User: The target is a DUF1798 family protein from Bacillaceae.

Target sequence: MLSDDNRQLKEVTGALLQKNEEAFHYFEKYCVDEMTADFHKDVKPFADEVKRLADLWMLKTELFIREQRPKYLHRSQLEDAYENLQAQSVACFQKDTKRKAFIERNKSIKYTLEILLAALEKPLE

Starting minibinder: NLDDFAARYAKQASGDDPDLYEKIYSFIKERLKKMKEKGLSKKERRREKIKIYFEIFEILDEERQ

Structure prediction before any mutation:
């Protein structure tokens, strides 16, 4: 039976997966298709929401790692995803964002979040 | 160039408000100067730039109300 903390971590991890996918769509819209984003209407609200979710996620993930010590998750991977989510949330609107680097960070975020979800679905042993 | 970054971001964030532009530009320039003096690694500089993005959002929230 999963704890309430684990359920909440699953929920915020899923929300960040959705935000990571949204960032990719914004990248295609504003960097590839070269549309112009509004800083106050588009950029700031999205980046603020990603940061709010990422901060909550990082706090809950630190507790999970400390308590459960999952074998295939390292703190450095989680810290990288935390930082990359914030970077992606602003970079997806910037016309000079390097496509290859953006896509690699997007994949890295997705990989780390999916490993965490898998770890949360396994029963404690 | 670091001066280009400070000017571009200050312009985006301030819109048509010249006093807000100067406040944001000065804030970014001060932080970039401190980063240069510290001799940060590439990864550390990226981390500090991300912090600057979000600290500007806090300044904007304060100026809004």
């Amino acid at each position: 039976m999963l704890s309430d903390d684990n359920r909440q971590l699953k929920e915020v991890t899923g929300a960040l997966l959705q935000k990571n996918e949204e960032a990719f769509h914004y990248f295609e819209k504003y960097c590839v298709d070269e549309m112009t984003a509004d800083f106050h209407k588009d950029v700031k609200p999205f980046a603020d929401e990603v940061k709010r979710l990422a901060d909550l996620w990082m706090l809950k993930t630190e507790l999970f790692i400390r308590e459960q010590r999952p074998k295939y998750l390292h703190r450095s991977q989680l810290e990288d995803a935390y930082e990359n989510l914030q970077a992606q949330s602003v970079a997806c609107f910037q016309k000079d964002t390097k496509r290859k680097a953006f896509i690699e960070r997007n994949k890295s975020i997705k990989y780390t979040l999916e490993i965490l979800l898998a770890a949360l679905e396994k029963p404690l042993e | 160039n670091l001066d280009d970054f400070a000017a571009r971001y200050a312009k985006q964030a301030s819109g048509d408000d010249p006093d807000l532009y100067e406040k944001i530009y000065s804030f970014i320039k001060e932080r970039l100067k401190k980063m240069k003096e510290k001799g940060l690694s590439k990864k550390e500089r990226r981390r500090e730039k991300i912090k600057i993005y979000f600290e500007i959002f806090e300044i904007l929230d304060e100026e809004r109300q």

All structures here are modeled, so every effect on binding is a prediction rather than a measurement.

Does Q12G send predicted binding up, down or flat?

Expert: Down. Gln12, in the binder's first helix, rests against the target's Phe39. Glycine has no side chain to offer that ring and only grazes Phe39 and His40. The lost surface probably matters, and glycine's flexibility may also loosen the helix. The starting design remains the template.

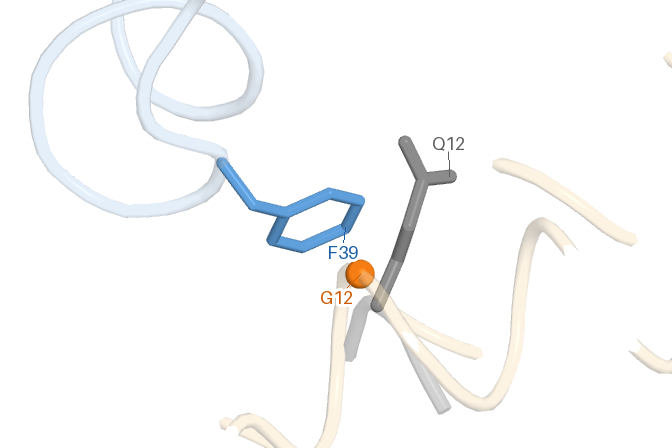
Q12G beside the target's Phe39, with the old side chain in gray, the new residue in orange and the target's residues in blue. The close-ups each come from a single predicted structure, whose polar contacts are dashed; only those that persist from model to model count as bonds in the text.

User: How would you tag the A13G mutant: better, worse or a tie?

Expert: Worse, and by a wide predicted margin. The binder's Ala13 touches the target's Phe39 and makes a backbone hydrogen bond to His40. With glycine there, the complex has no reliable modeled arrangement. Glycine could make the same backbone bond, so the likely loss is the methyl group, which both covers part of the ring and steadies the helix. Ala13 stays.

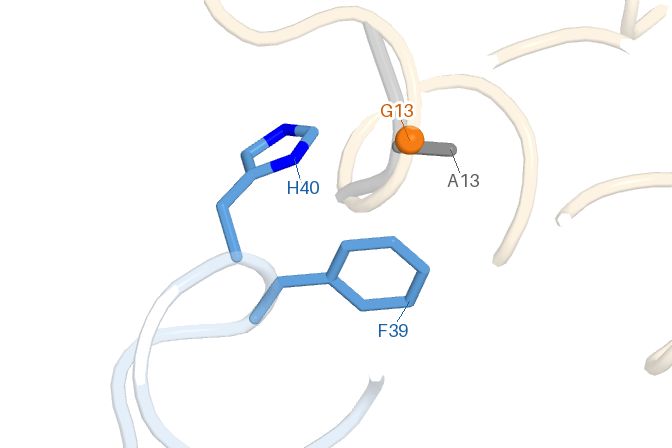
A13G, laid onto the earlier design's pose, with the target's Phe39 and His40.

User: What is the verdict on I50T?

Expert: Beneficial, the prediction says. Ile50, in the binder's third helix, lies against the target's Ala87. Threonine keeps that contact and adds Gln86, while the binder's Phe57 now reaches the target's Val90. Threonine is branched like isoleucine but smaller and partly polar, which may suit a spot beside a glutamine and let the helix settle closer. This mutant becomes the template.

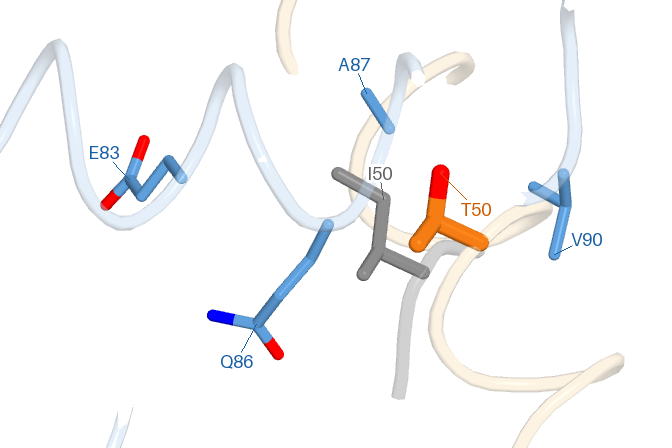
I50T with the target's Glu83, Gln86, Ala87 and Val90.

User: Is F54G good or bad for binding?

Expert: Very bad, as modeled. One helical turn past Thr50, the binder's Phe54 lies against the target's Ala47, Lys51 and Gln86. A broad ring can cover both a small alanine and the carbon stems of longer polar side chains. Without it, no dependable pose emerges, which suggests that it is an anchor. The template keeps Phe54.

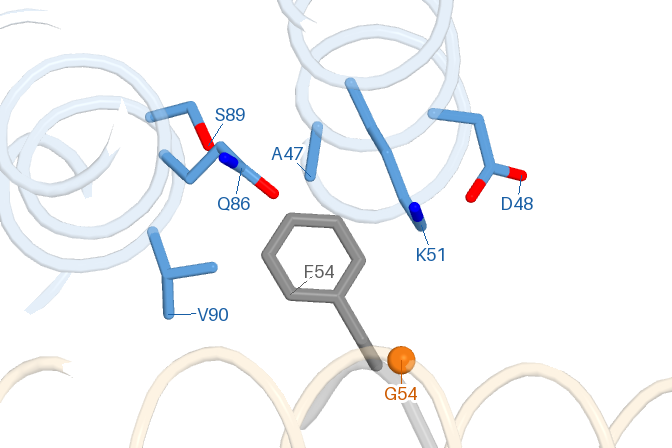
F54G with the target's Ala47, Asp48, Lys51, Gln86, Ser89 and Val90.

User: Up, down or flat for D61E?

Expert: Down, in the prediction. Asp61, late in the binder's third helix, forms a salt bridge with the target's Lys44 and sits near the similarly charged Asp48. Glutamate, one carbon longer, keeps both relationships and also leans against Lys44. These contacts don't explain the decline. Asp61 is retained.

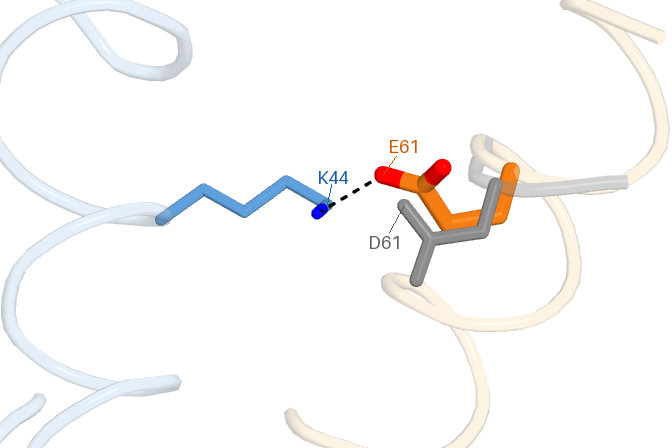
D61E with the target's Lys44.

User: And D61E together with R64N: better, worse or a tie?

Expert: Predicted to be worse. Glu61 behaves as before. Arg64, in the binder's tail, only brushes the target's His40, and asparagine makes no lasting contact. Several neighbors also let go: the binder's Phe54 loses the target's Gln86, Phe57 loses Val90, and Leu60 loses Lys44. Since D61E is unfavorable alone, the decline can't be pinned on R64N. Neither edit is kept.

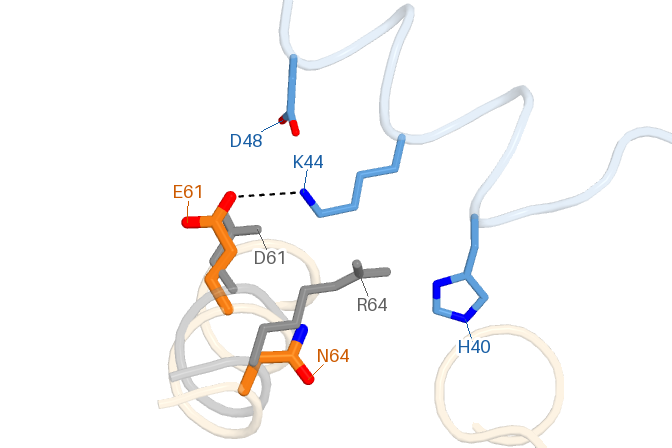
D61E and R64N with the target's His40, Lys44 and Asp48.

User: What is the verdict on L2D with R46T?

Expert: Beneficial for computed binding. In the binder's third helix, Arg46 puts a positive charge near the target's Arg105. Threonine removes that charge and lightly touches Ala87 and Arg105. Position 2, in the first helix, has no stable contact with the target as either leucine or aspartate. Relief of repulsion is a plausible reason for the gain, but an acid near the start of a helix can also stabilize it, and neither edit is tested alone. Both enter the template.

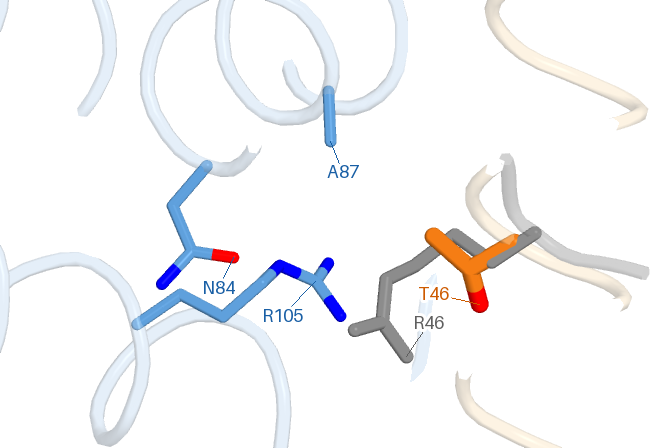
R46T with the target's Asn84, Ala87 and Arg105.

User: Good or bad: R47V?

Expert: Neither, with predicted binding about the same. The binder's Arg47 makes a salt bridge with the target's Glu83, whereas the short, uncharged valine hardly reaches it. The bridge seems to add little, perhaps because water competes for both charges. Arg47 stays in the template.

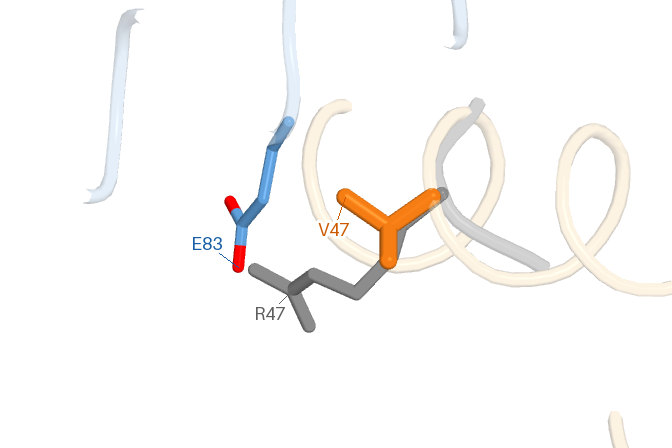
R47V with the target's Glu83.

User: Which way does F57L move binding: up, down or flat?

Expert: Sharply down, by prediction. Phe57, in the binder's third helix, spans the target's Phe39, Lys44, Ala47 and Val90. Leucine holds only Phe39 and Lys44. The binder's Tyr53 picks up the target's Phe39 and Val43, while its Tyr9 loses Phe39. Hydrophobicity alone seems insufficient here, and the site probably needs the reach and flat face of a ring. Phe57 remains.

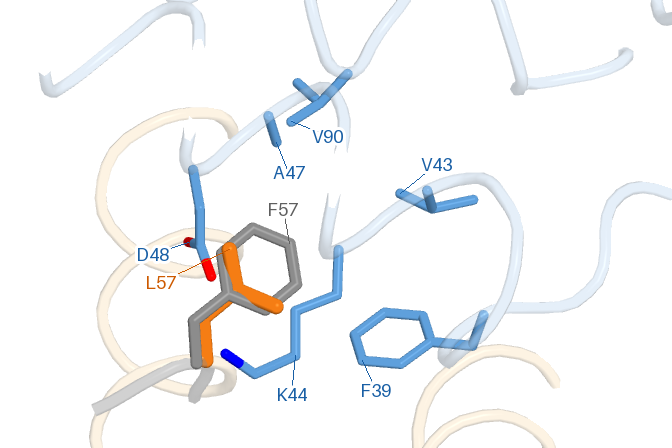
F57L with the target's Phe39, Val43, Lys44, Ala47, Asp48 and Val90.

User: Better, worse or a tie for Y9F plus D61E?

Expert: A predicted tie. Tyr9, in the binder's first helix, sits against the target's Phe39, and phenylalanine does the same without the hydroxyl. Glu61 again pairs with the target's Lys44, close to Asp48. D61E alone is unfavorable on an earlier template, so Y9F may be offsetting it, though this pair can't establish that. The template is unchanged.

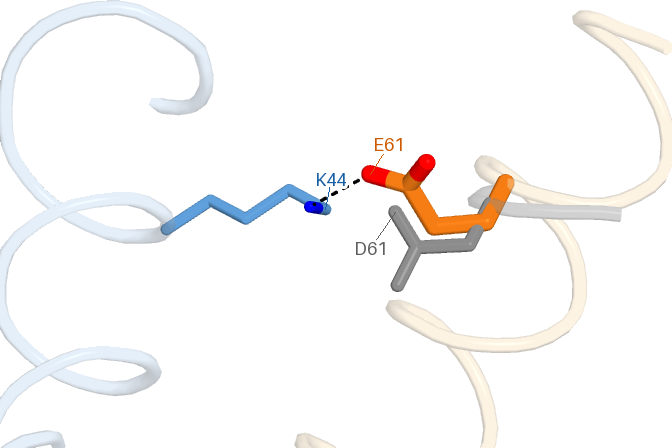
D61E in the double mutant, with the target's Lys44.

User: Your verdict on Y9F with F57Q?

Expert: Strongly detrimental in the modeling. The mutant finds no trustworthy pose, so there are no new contacts to read. Both original binder residues touch the target's Phe39, and Phe57 also reaches Lys44, Ala47 and Val90. F57Q is the likelier cause: it puts a polar amide on a largely nonpolar patch where even leucine falls short, while Y9F appears in the preceding tie. Both edits are dropped.

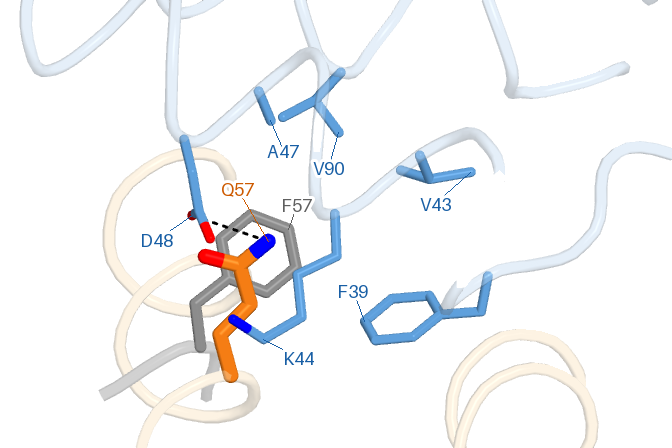
F57Q with the target's Phe39, Val43, Lys44, Ala47, Asp48 and Val90.

User: Is Q12N good or bad?

Expert: Neither good nor bad, as computed. Asparagine is a carbon shorter than glutamine but still meets the target's Phe39. The binder's Leu60 slips off the target's His40 at no apparent cost. Taken with the glycine result, this suggests that position 12 needs a side chain but is flexible about its length. Gln12 is kept.

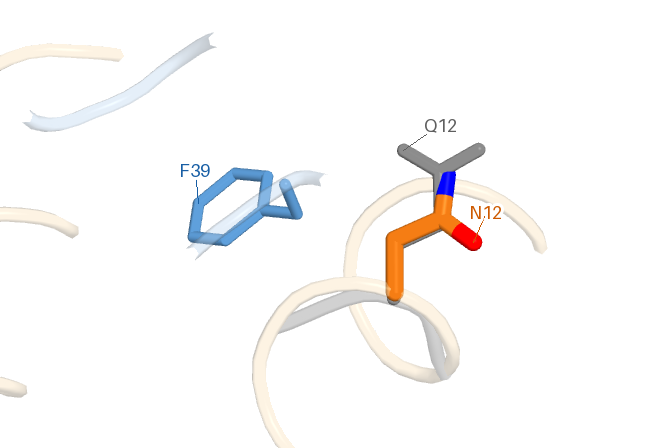
Q12N with the target's Phe39.

User: Up, down or flat with Y9L?

Expert: Up, according to the prediction. Leucine keeps the contact that Tyr9 makes with the target's Phe39, and the binder's Tyr53 and Ile56 now join it on that ring. The binder's Arg47 also settles against the target's Glu83. A more compact hydrophobic residue may leave room for the first and third helices to close around Phe39 together. This mutant is the new template.

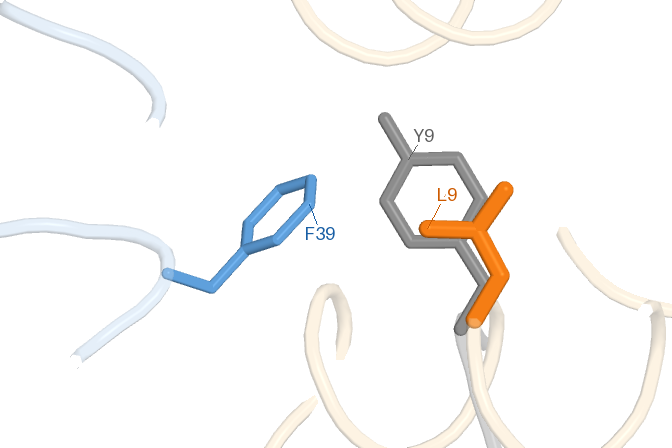
Y9L with the target's Phe39.

User: Which tag fits Y53R: better, worse or tie?

Expert: Worse, as predicted. Tyr53, midway along the binder's third helix, touches the target's Phe39, Val90 and Gln94, and hydrogen bonds to Gln94. Arginine still reaches Val90 and Gln94 but gives up Phe39 and the hydrogen bond. The binder's Ile56 loses Phe39 too, though its Phe54 gains Val90. A flexible, charged chain is probably a poor substitute for a ring between nonpolar residues. Tyr53 stays.

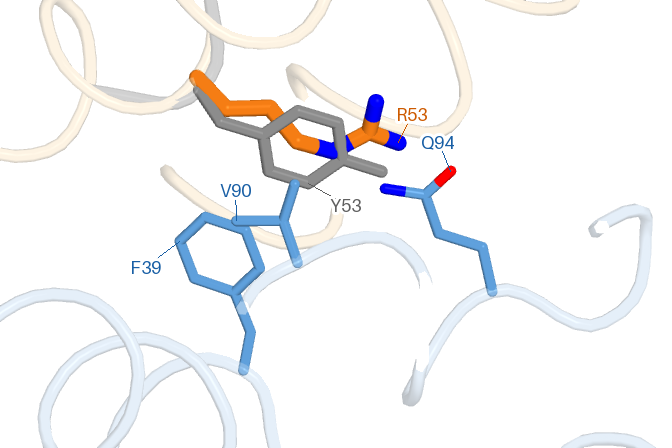
Y53R with the target's Phe39, Val90 and Gln94.

User: What is the verdict on N1S with Q12E?

Expert: Neutral for modeled binding. The binder's first residue makes no sustained contact with the target as asparagine or serine. Glu12 lies against the target's Phe39 as glutamine does and adds a backbone hydrogen bond to His40. The binder's Arg47 loses its close fit against the target's Glu83. These shifts bring no net gain, and neither edit is adopted.

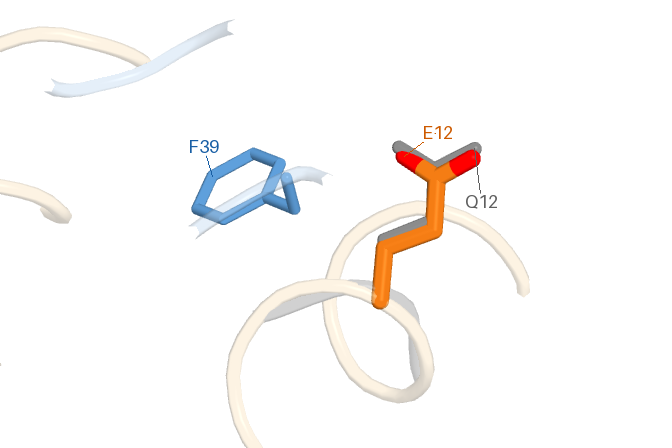
Q12E in the double mutant, with the target's Phe39.

User: And Q12E by itself, good or bad?

Expert: Neither, with predicted binding level with the template. Glu12 again touches the target's Phe39 and makes the backbone bond to His40. The position apparently accepts an acid as readily as an amide, and an extra hydrogen bond need not improve a design. N1S also seems to matter little, since the outcome is the same without it. Gln12 remains.

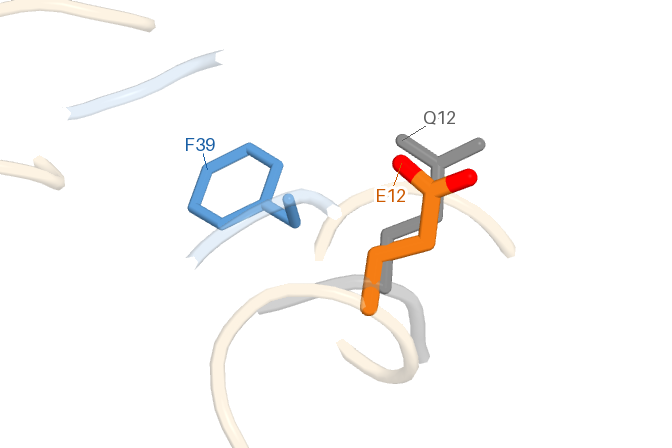
Q12E alone, with the target's Phe39.

User: For Y53W, is binding up, down or flat?

Expert: Flat, in the prediction. Tryptophan keeps all of tyrosine's packing partners on the target: Phe39, Val90 and Gln94. It loses the hydrogen bond to Gln94, and the binder's Ile56 comes away from Phe39. Arginine suffers those same losses and fares worse, which suggests that an aromatic ring against Phe39 counts for more than the hydrogen bond. The template keeps Tyr53.

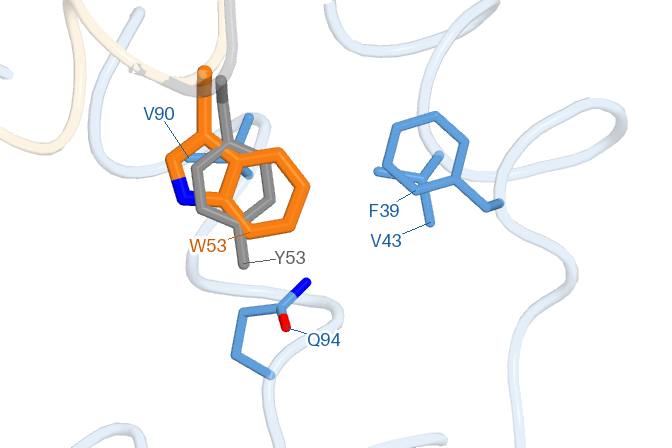
Y53W with the target's Phe39, Val43, Val90 and Gln94.

User: Which design is best overall?

Expert: The one carrying L2D, Y9L, R46T and I50T. It is predicted to bind far better than the starting design, and its interface is modeled with confidence. That interface also includes a salt bridge between the binder's Lys43 and the target's Asp80.

Final sequence: NDDDFAARLAKQASGDDPDLYEKIYSFIKERLKKMKEKGLSKKERTREKTKIYFEIFEILDEERQ

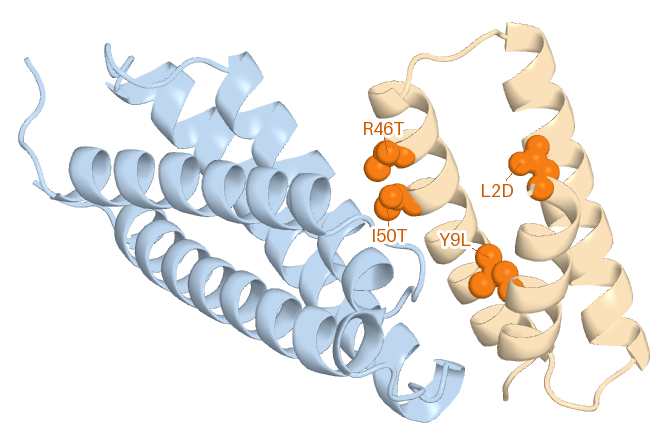
The whole final complex, with the target in pale blue, the binder in pale orange and the side chains that differ from the start as orange spheres.

User: So what does this target want from a binder?

Expert: The predictions favor a close, mostly hydrophobic fit around the target's Phe39 and across its Ala47 and Val90. The binder's Phe54 and Phe57 appear to anchor it, with an aromatic residue, tyrosine or tryptophan, at 53. Leu9, Ala13, Ile56 and Leu60 help surround Phe39, and leucine is favored over tyrosine at 9. Binder position 12 accepts glutamine, asparagine or glutamate.

Toward the edges, the predictions favor threonine at 50, beside the target's Gln86 and Ala87, and aspartate over glutamate at 61, facing its Lys44. Threonine at 46, near the target's Arg105, is favored together with aspartate at 2, while the salt bridge from the binder's Arg47 looks optional. The predicted liabilities in the binder are glycine at 12, 13 or 54, arginine at 53, and loss of the ring at 57.